The target is diadenosine tetraphosphate hydrolase from Ignavibacteria.

Target sequence: MSEYIFKDEIVFISNAFTIGQDWECPIPAFFILVPNRKIRTIDELTEEEASEYIFLVRKLRKGMKDILNIQDVYFFQNEDTKHNYHLWIFPRHSWMEPFGKEIKSVKPIMDYSIKEMMKENVLAEVRSCVQKMKLFMNNR

Starting nanobody, numbered sequentially along the chain: QVQLVESGGGLVRTGGSLRLSCAASGSISGPKIFKWYRQAPGLQREWIATILINGRTNYASSVEGRFTGSRENEETVYLYLNNLEPEDTAVYYCEVFVWGELLDYWGQGTQVTVSS

The predicted pose of the binder on its target:
Amino acid sequence: MSEYIFKDEIVFISNAFTIGQDWECPIPAFFILVPNRKIRTIDELTEEEASEYIFLVRKLRKGMKDILNIQDVYFFQNEDTKHNYHLWIFPRHSWMEPFGKEIKSVKPIMDYSIKEMMKENVLAEVRSCVQKMKLFMNNR
Amino acid sequence: QVQLVESGGGLVRTGGSLRLSCAASGSISGPKIFKWYRQAPGLQREWIATILINGRTNYASSVEGRFTGSRENEETVYLYLNNLEPEDTAVYYCEVFVWGELLDYWGQGTQVTVSS
């Protein structure tokens, strides 16, 4: 059971959703969107919640592009665990190229980050990305 | 694993007040979203308040202005019930979402009874 590595990792909070940095992997700008109400699957969102969901996803992606200069992301989620619904917004950084592309690269990259990237300069970059996106998501 | 303990329920007269508490304990620290619900006999469970990670609290219209949620710390929240009416009689439940686990946990509930 892991401790939180980032105390100020939350980027945006609304009545229906919370967006924050993944707490296990020190990958800058690896964000997770979570509904505040307990749901298991996306079809459980109300129409009002679904409208806000897509609005927030679009806004987050725009900020990642415009503020953080992240050119490519993966969006995914899985339902085959006991976790509540959550959407991963996984950034592609240039240092990830040796791991290859596509969904199969994600696990090796995450494992590498846990093993090799728990360093002060990386954690500072994660926090910097969070702070920039906090400002963007709450002011536009 | 996370364990929730609600307390503070009881019998109170119309117009009275109570403070409910919900304490999360377990092996994990970190951000939590607390939610209060209630369920009267024969009715569906009703959401009444959400205390967000940053302490901001949202309320159902049925209780807004009368109930106040607050966060003491990452593990403990309160729900202040004021100007209670007989229709507020219910079992009050706390639910917590633990960010680091991406899981919700429920308490056993505490009974609030408002007599006329």
């Amino acid at each position: 059971m892991s401790e939180y590595i980032f105390k100020d990792e939350i980027v945006f909070i609304s009545n229906a959703f919370t967006i924050g940095q993944d707490w296990e992997c020190p990958i800058p700008a690896f964000f997770i969107l979570v509904p505040n109400r307990k749901i298991r699957t996306i079809d459980e969102l109300t129409e009002e919640e679904a409208s806000e969901y897509i609005f927030l996803v679009r806004k987050l992606r725009k900020g990642m592009k415009d503020i953080l200069n992240i050119q490519d992301v993966y969006f995914f989620q899985n339902e085959d665990t006991k976790h509540n619904y959550h959407l991963w917004i996984f950034p592609r950084h240039s240092w990830m190229e040796p791991f290859g592309k596509e969904i199969k690269s994600v696990k090796p990259i995450m494992d590498y980050s846990i093993k090799e990237m728990m360093k002060e300069n990386v954690l500072a970059e994660v926090r910097s990305c969070v702070q920039k996106m906090k400002l963007f998501m709450n002011n536009r | 694993q996370v364990q929730l303990v609600e307390s503070g329920g009881g019998l109170v007269r119309t117009g009275g007040s109570l403070r409910l508490s919900c304490a999360a304990s377990g092996s994990i620290s970190g951000p939590k979203i607390f939610k209060w619900y209630r369920q009267a006999p024969g009715l569906q469970r009703e959401w009444i308040a959400t205390i967000l990670i940053n302490g901001r609290t949202n309320y159902a219209s049925s209780v807004e202005g009368r109930f106040t949620g607050s966060r003491e710390n990452e593990e403990t929240v309160y729900l202040y019930l004021n100007n209670l009416e007989p229709e507020d009689t219910a079992v009050y439940y706390c639910e917590v979402f633990v960010w680091g686990e991406l899981l919700d946990y429920w308490g056993q509930g505490t009974q609030v009874t408002v007599s006329s």

All structures here are modeled, so read every effect on binding as a prediction rather than a measurement.

The first trial is L52->F + F97->D. Binder L52, in CDR2, rests against target I13 and N36, while F97, in CDR3, lies on target V34 and N84. Built from the starting design, this variant is predicted to be the weaker binder. It has no reliable pose. Placing a charge beside nonpolar V34 may be costly, but either swap could be responsible.

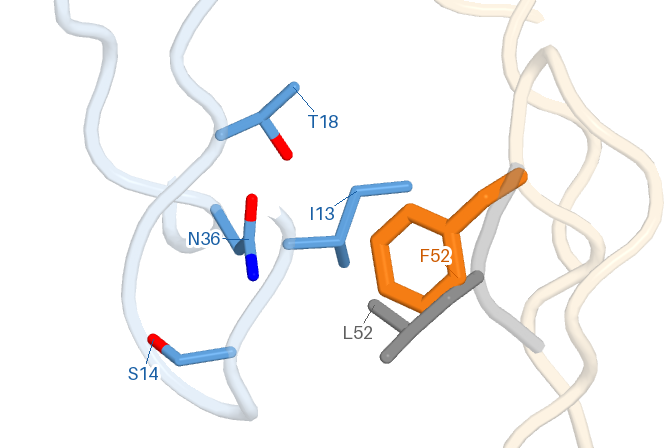
L52->F near target I13, S14, T18 and N36, with the old side chain gray, the new one orange and target residues blue. In every panel, a dashed line is a polar contact in that particular model; a bond that most other predictions lack is treated as absent in the text.

Next comes E101->S, at a CDR3 residue that only grazes target H83. The variant is expected to lose affinity. The model cannot place it with confidence, which so faint an original contact does not explain.

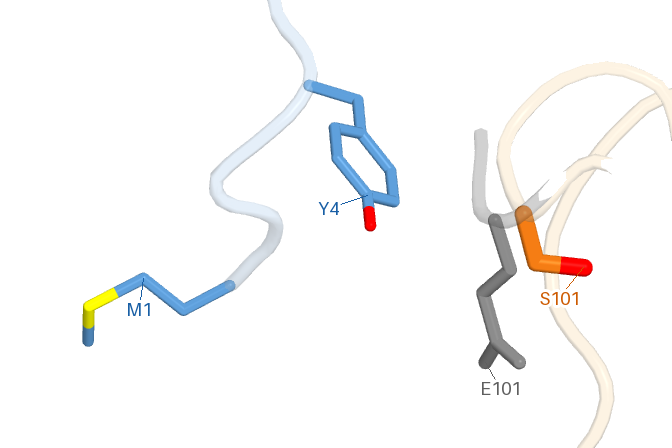
E101->S with target M1 and Y4.

In L102->Y, the CDR3 leucine being replaced sits against target H83 and H86 and forms a backbone-to-backbone hydrogen bond with N84. My prediction is that the swap weakens binding. No dependable pose emerges. Tyrosine's polar hydroxyl may fit poorly here, since burying such a group without a partner costs energy.

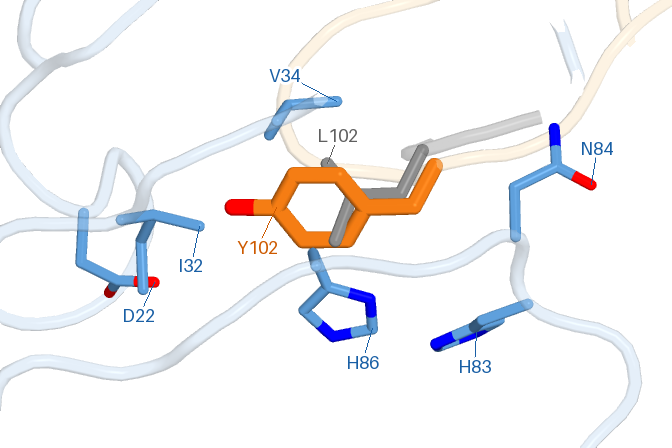
L102->Y among target I32, V34, H83, N84 and H86.

W99->R replaces a CDR3 tryptophan that spreads across target I10, T18, I19, G20 and V34. The computed annotation is affinity-reducing. The variant's placement is uncertain. This patch is largely nonpolar, and a flexible, charged arginine is probably a poor substitute for a broad aromatic ring.

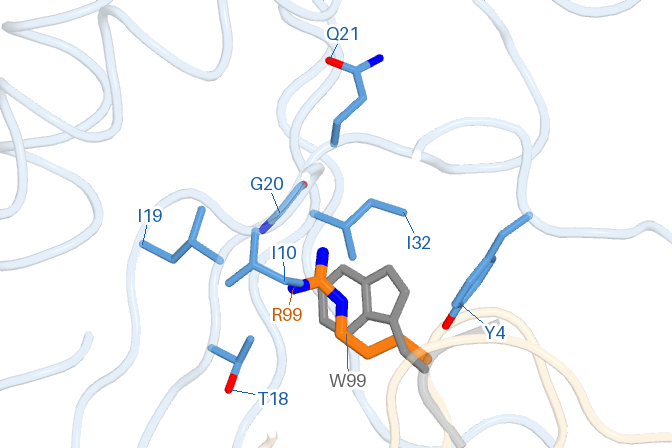
W99->R laid onto the earlier design's pose, near target I10, T18, I19 and G20.

L52->I changes the leucine on target I13 and N36 to its isomer. Built from the running best, the variant is modeled as the weaker binder. It finds no convincing pose. Isoleucine is similarly hydrophobic but branches closer to the backbone, which suggests that shape matters here.

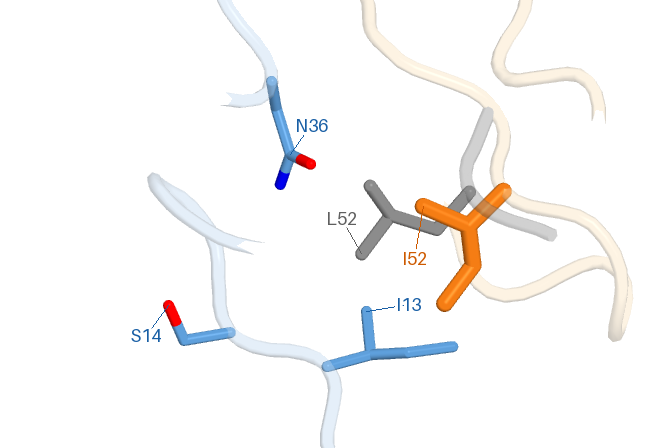
L52->I laid onto the earlier design's pose, beside target I13, S14 and N36.

F97->W enlarges the ring that lies on target V34 and N84. This variant is predicted to lose affinity. Its binding geometry is unresolved, perhaps because there is too little room for tryptophan's double ring.

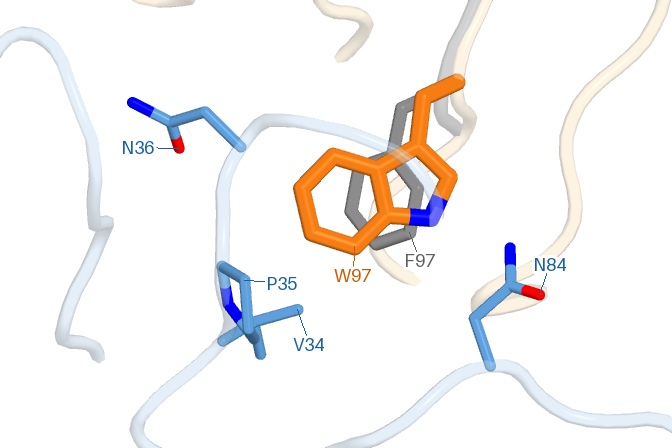
F97->W with target V34, P35, N36 and N84.

R56->I + N58->W alters two CDR2 residues. R56 hydrogen-bonds to the backbone of target I13, and N58 touches target N15. I expect the pair to weaken binding. No trustworthy pose results. Isoleucine's side chain cannot hydrogen-bond and tryptophan adds considerable bulk, so either could be at fault.

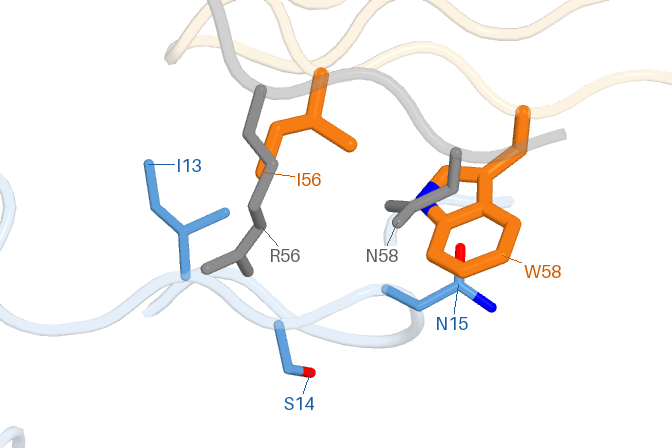
R56->I + N58->W beside target I13, S14 and N15.

W99->I puts an aliphatic residue in place of the ring covering target I10, V34 and the T18 to G20 strand. The predicted effect is affinity-reducing. Again the pose is uncertain. Taken with the arginine trial, this suggests that the patch needs a large, flat surface, and that hydrophobicity alone is not enough.

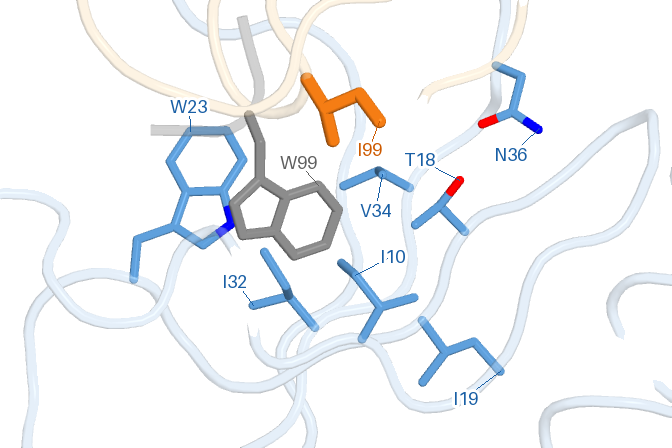
W99->I among target I10, T18, I19, W23, I32 and V34.

I53->M + G100->A + L102->G spans CDR2 and CDR3. I53 contacts target I10 and I13, the G100 backbone hydrogen-bonds to target Y4 and W23, and L102 meets target H83, N84 and H86. Made from the running best, this is the weaker binder in the model. It cannot be positioned reliably. Glycine at 102 removes a packing side chain and may loosen the loop, though the swaps' effects cannot be separated.

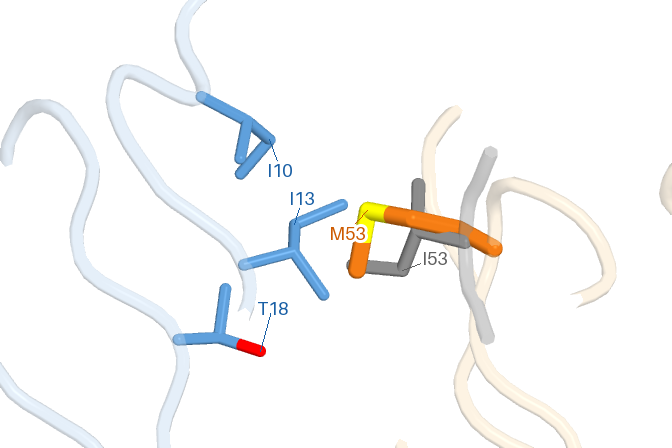
I53->M with target I10, I13 and T18.

L52->W brings a large aromatic to the position on target I13 and N36. The variant is expected to lose affinity. It lacks a credible pose. With isoleucine also disfavored, the site seems to prefer leucine's particular size and shape.

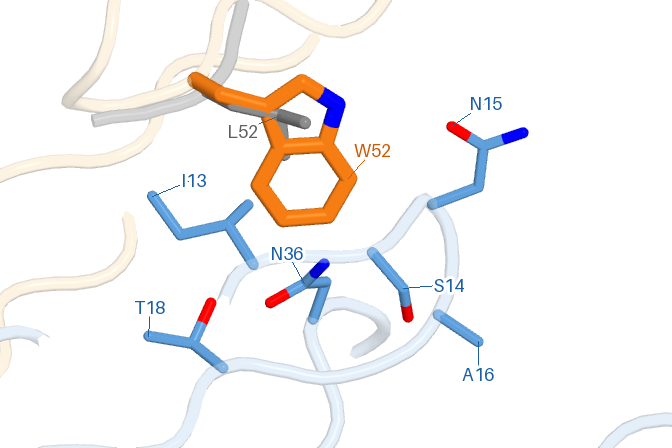
L52->W laid onto the earlier design's pose, near target I13, N15, T18 and N36.

G100->S adds a side chain where only the backbone bonds to target Y4 and W23. My prediction is that it strengthens binding. S100 gives up the bond to Y4, keeps the one to W23 and now also packs against W23. A small side chain probably fills unused space and may stiffen the loop. This variant becomes the running best.

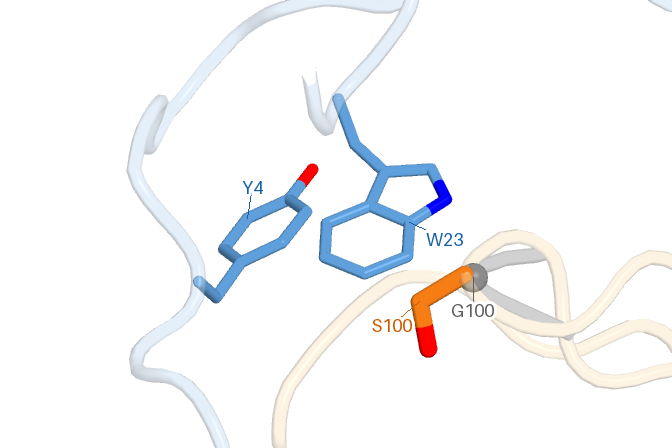
G100->S beside target Y4 and W23.

D104->S changes a CDR3 aspartate that leans on target K38 and hydrogen-bonds to target N84. The modeled effect is affinity-reducing. Serine keeps the N84 bond but no longer touches K38, and removing a negative charge near that lysine plausibly adds to the cost. The running best keeps D104.

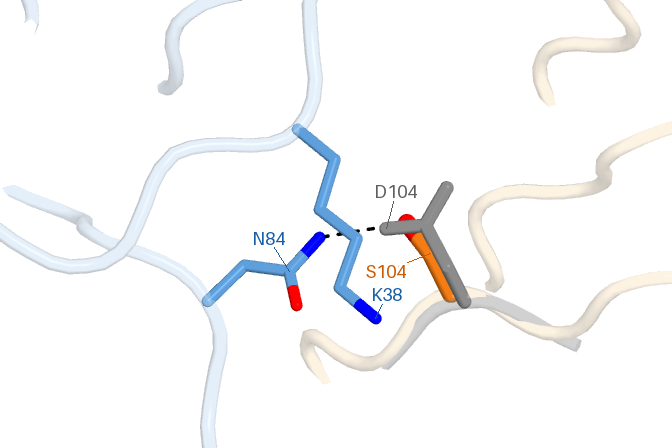
D104->S with target K38 and N84.

L52->A + L103->M shortens the leucine on target I13 and N36 and replaces the CDR3 leucine on target K82. Built from the running best, it is predicted to be the far weaker binder. No reliable pose is found. Lost packing at 52 would fit the earlier trials there, but the methionine may contribute too.

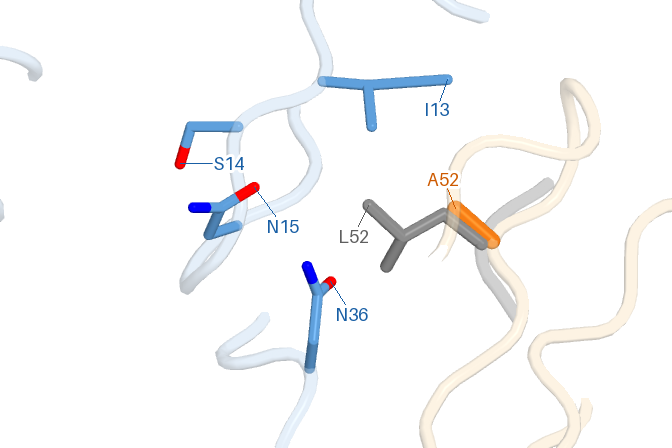
L52->A laid onto the earlier design's pose, near target I13, S14, N15 and N36.

K35->R swaps a CDR1 lysine that hydrogen-bonds to the backbone of target N36. The variant is predicted to gain affinity. Arginine keeps that bond and also reaches target K38, which gains a salt bridge with binder E95. Elsewhere, binder N58 shifts its hydrogen bond to the backbone of target N15, while binder I33 and L52 lose contact with target N36 and I13, respectively. The longer side chain may help organize the contacts around K38. R35 joins S100 in the running best.

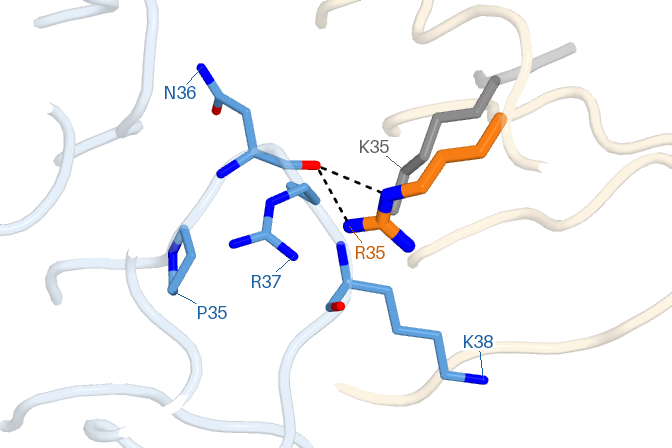
K35->R with target P35, N36, R37 and K38.

N54->D + F97->L + S100->R changes the residues lying on target I13, V34 and W23, respectively. I expect the combination to strengthen binding. D54 stays on I13, L97 only brushes V34 and N84, and R100 forms a salt bridge with target E9 while still resting on W23. Binder R56 regains its bond to the I13 backbone, although binder W99 loses contacts with target Q21 and W23. The new charge pair is an appealing explanation, but no variant isolates it. All three swaps are carried forward.

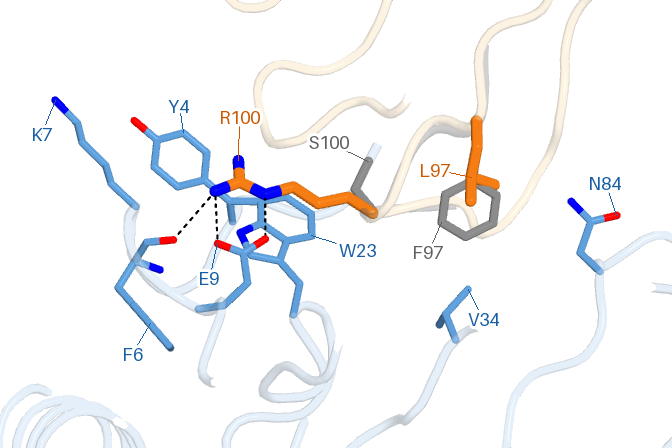
S100->R + F97->L with target F6, E9, W23, V34 and N84.

L102->F + D104->S revisits the leucine on target H83, N84 and H86 and the aspartate on target K38 and N84. The computed annotation is affinity-enhancing. F102 keeps the leucine's contacts and extends to target I32 and V34. S104 holds both K38 and N84 this time, while binder R35 lets go of N36 and K38.

A ring without tyrosine's hydroxyl may suit those nonpolar neighbors, and D104->S alone was unfavorable earlier. However, the surrounding binder has changed since those trials, so the credit belongs to the pair. Both swaps enter the running best.

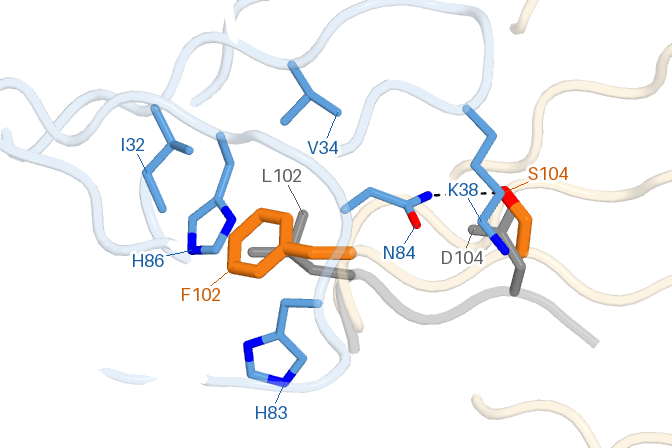
L102->F + D104->S among target I32, V34, K38, H83, N84 and H86.

I33->Q makes a polar residue of the CDR1 isoleucine on target N36. Built from the running best, it is modeled as the weaker binder. Glutamine keeps that contact and adds a hydrogen bond to the N36 backbone. However, binder L52 moves from N36 toward target N15, and binder R35 leaves target R37. The new bond apparently does not repay the disturbed packing, so I33 stays.

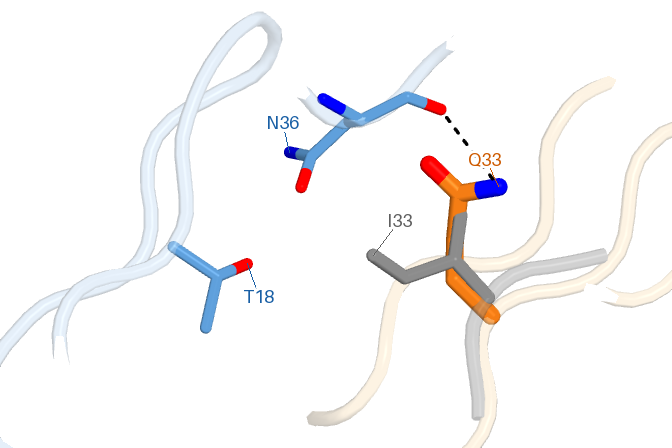
I33->Q beside target T18 and N36.

The best design overall carries K35->R + N54->D + F97->L + G100->R + L102->F + D104->S. It is predicted to bind far better than the starting nanobody, and its interface is modeled with confidence.

Final sequence: QVQLVESGGGLVRTGGSLRLSCAASGSISGPKIFRWYRQAPGLQREWIATILIDGRTNYASSVEGRFTGSRENEETVYLYLNNLEPEDTAVYYCEVLVWREFLSYWGQGTQVTVSS

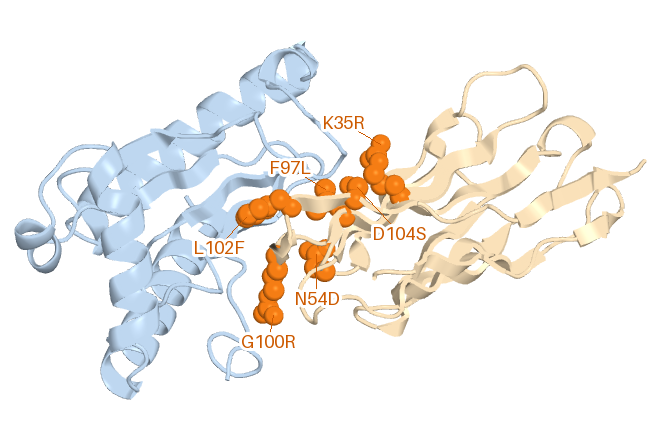
The final complex, with the target pale blue, the binder pale orange and the side chains that differ from the start as orange spheres.

For this target, the predictions favor a hydrophobic CDR3 core. Keep tryptophan at binder position 99, covering target I10, T18, G20, I32 and V34. Beside it, the best design places phenylalanine at 102, between target I32, V34, H83 and H86, with its backbone bonded to N84. Position 100 benefits from a side chain against target W23, and arginine there also pairs with E9. Leucine at 97 and serine at 104 are supported only in combination with other swaps.

Around target I13 and N36, the models favor leucine at binder position 52, isoleucine at 33 and arginine at 35, with I53 and R56 retained against target I13. They argue against charge or a smaller side chain at 99, tryptophan at 97, tyrosine at 102, serine at 101, reshaping L52, and trading nonpolar packing at 33 for an extra hydrogen bond.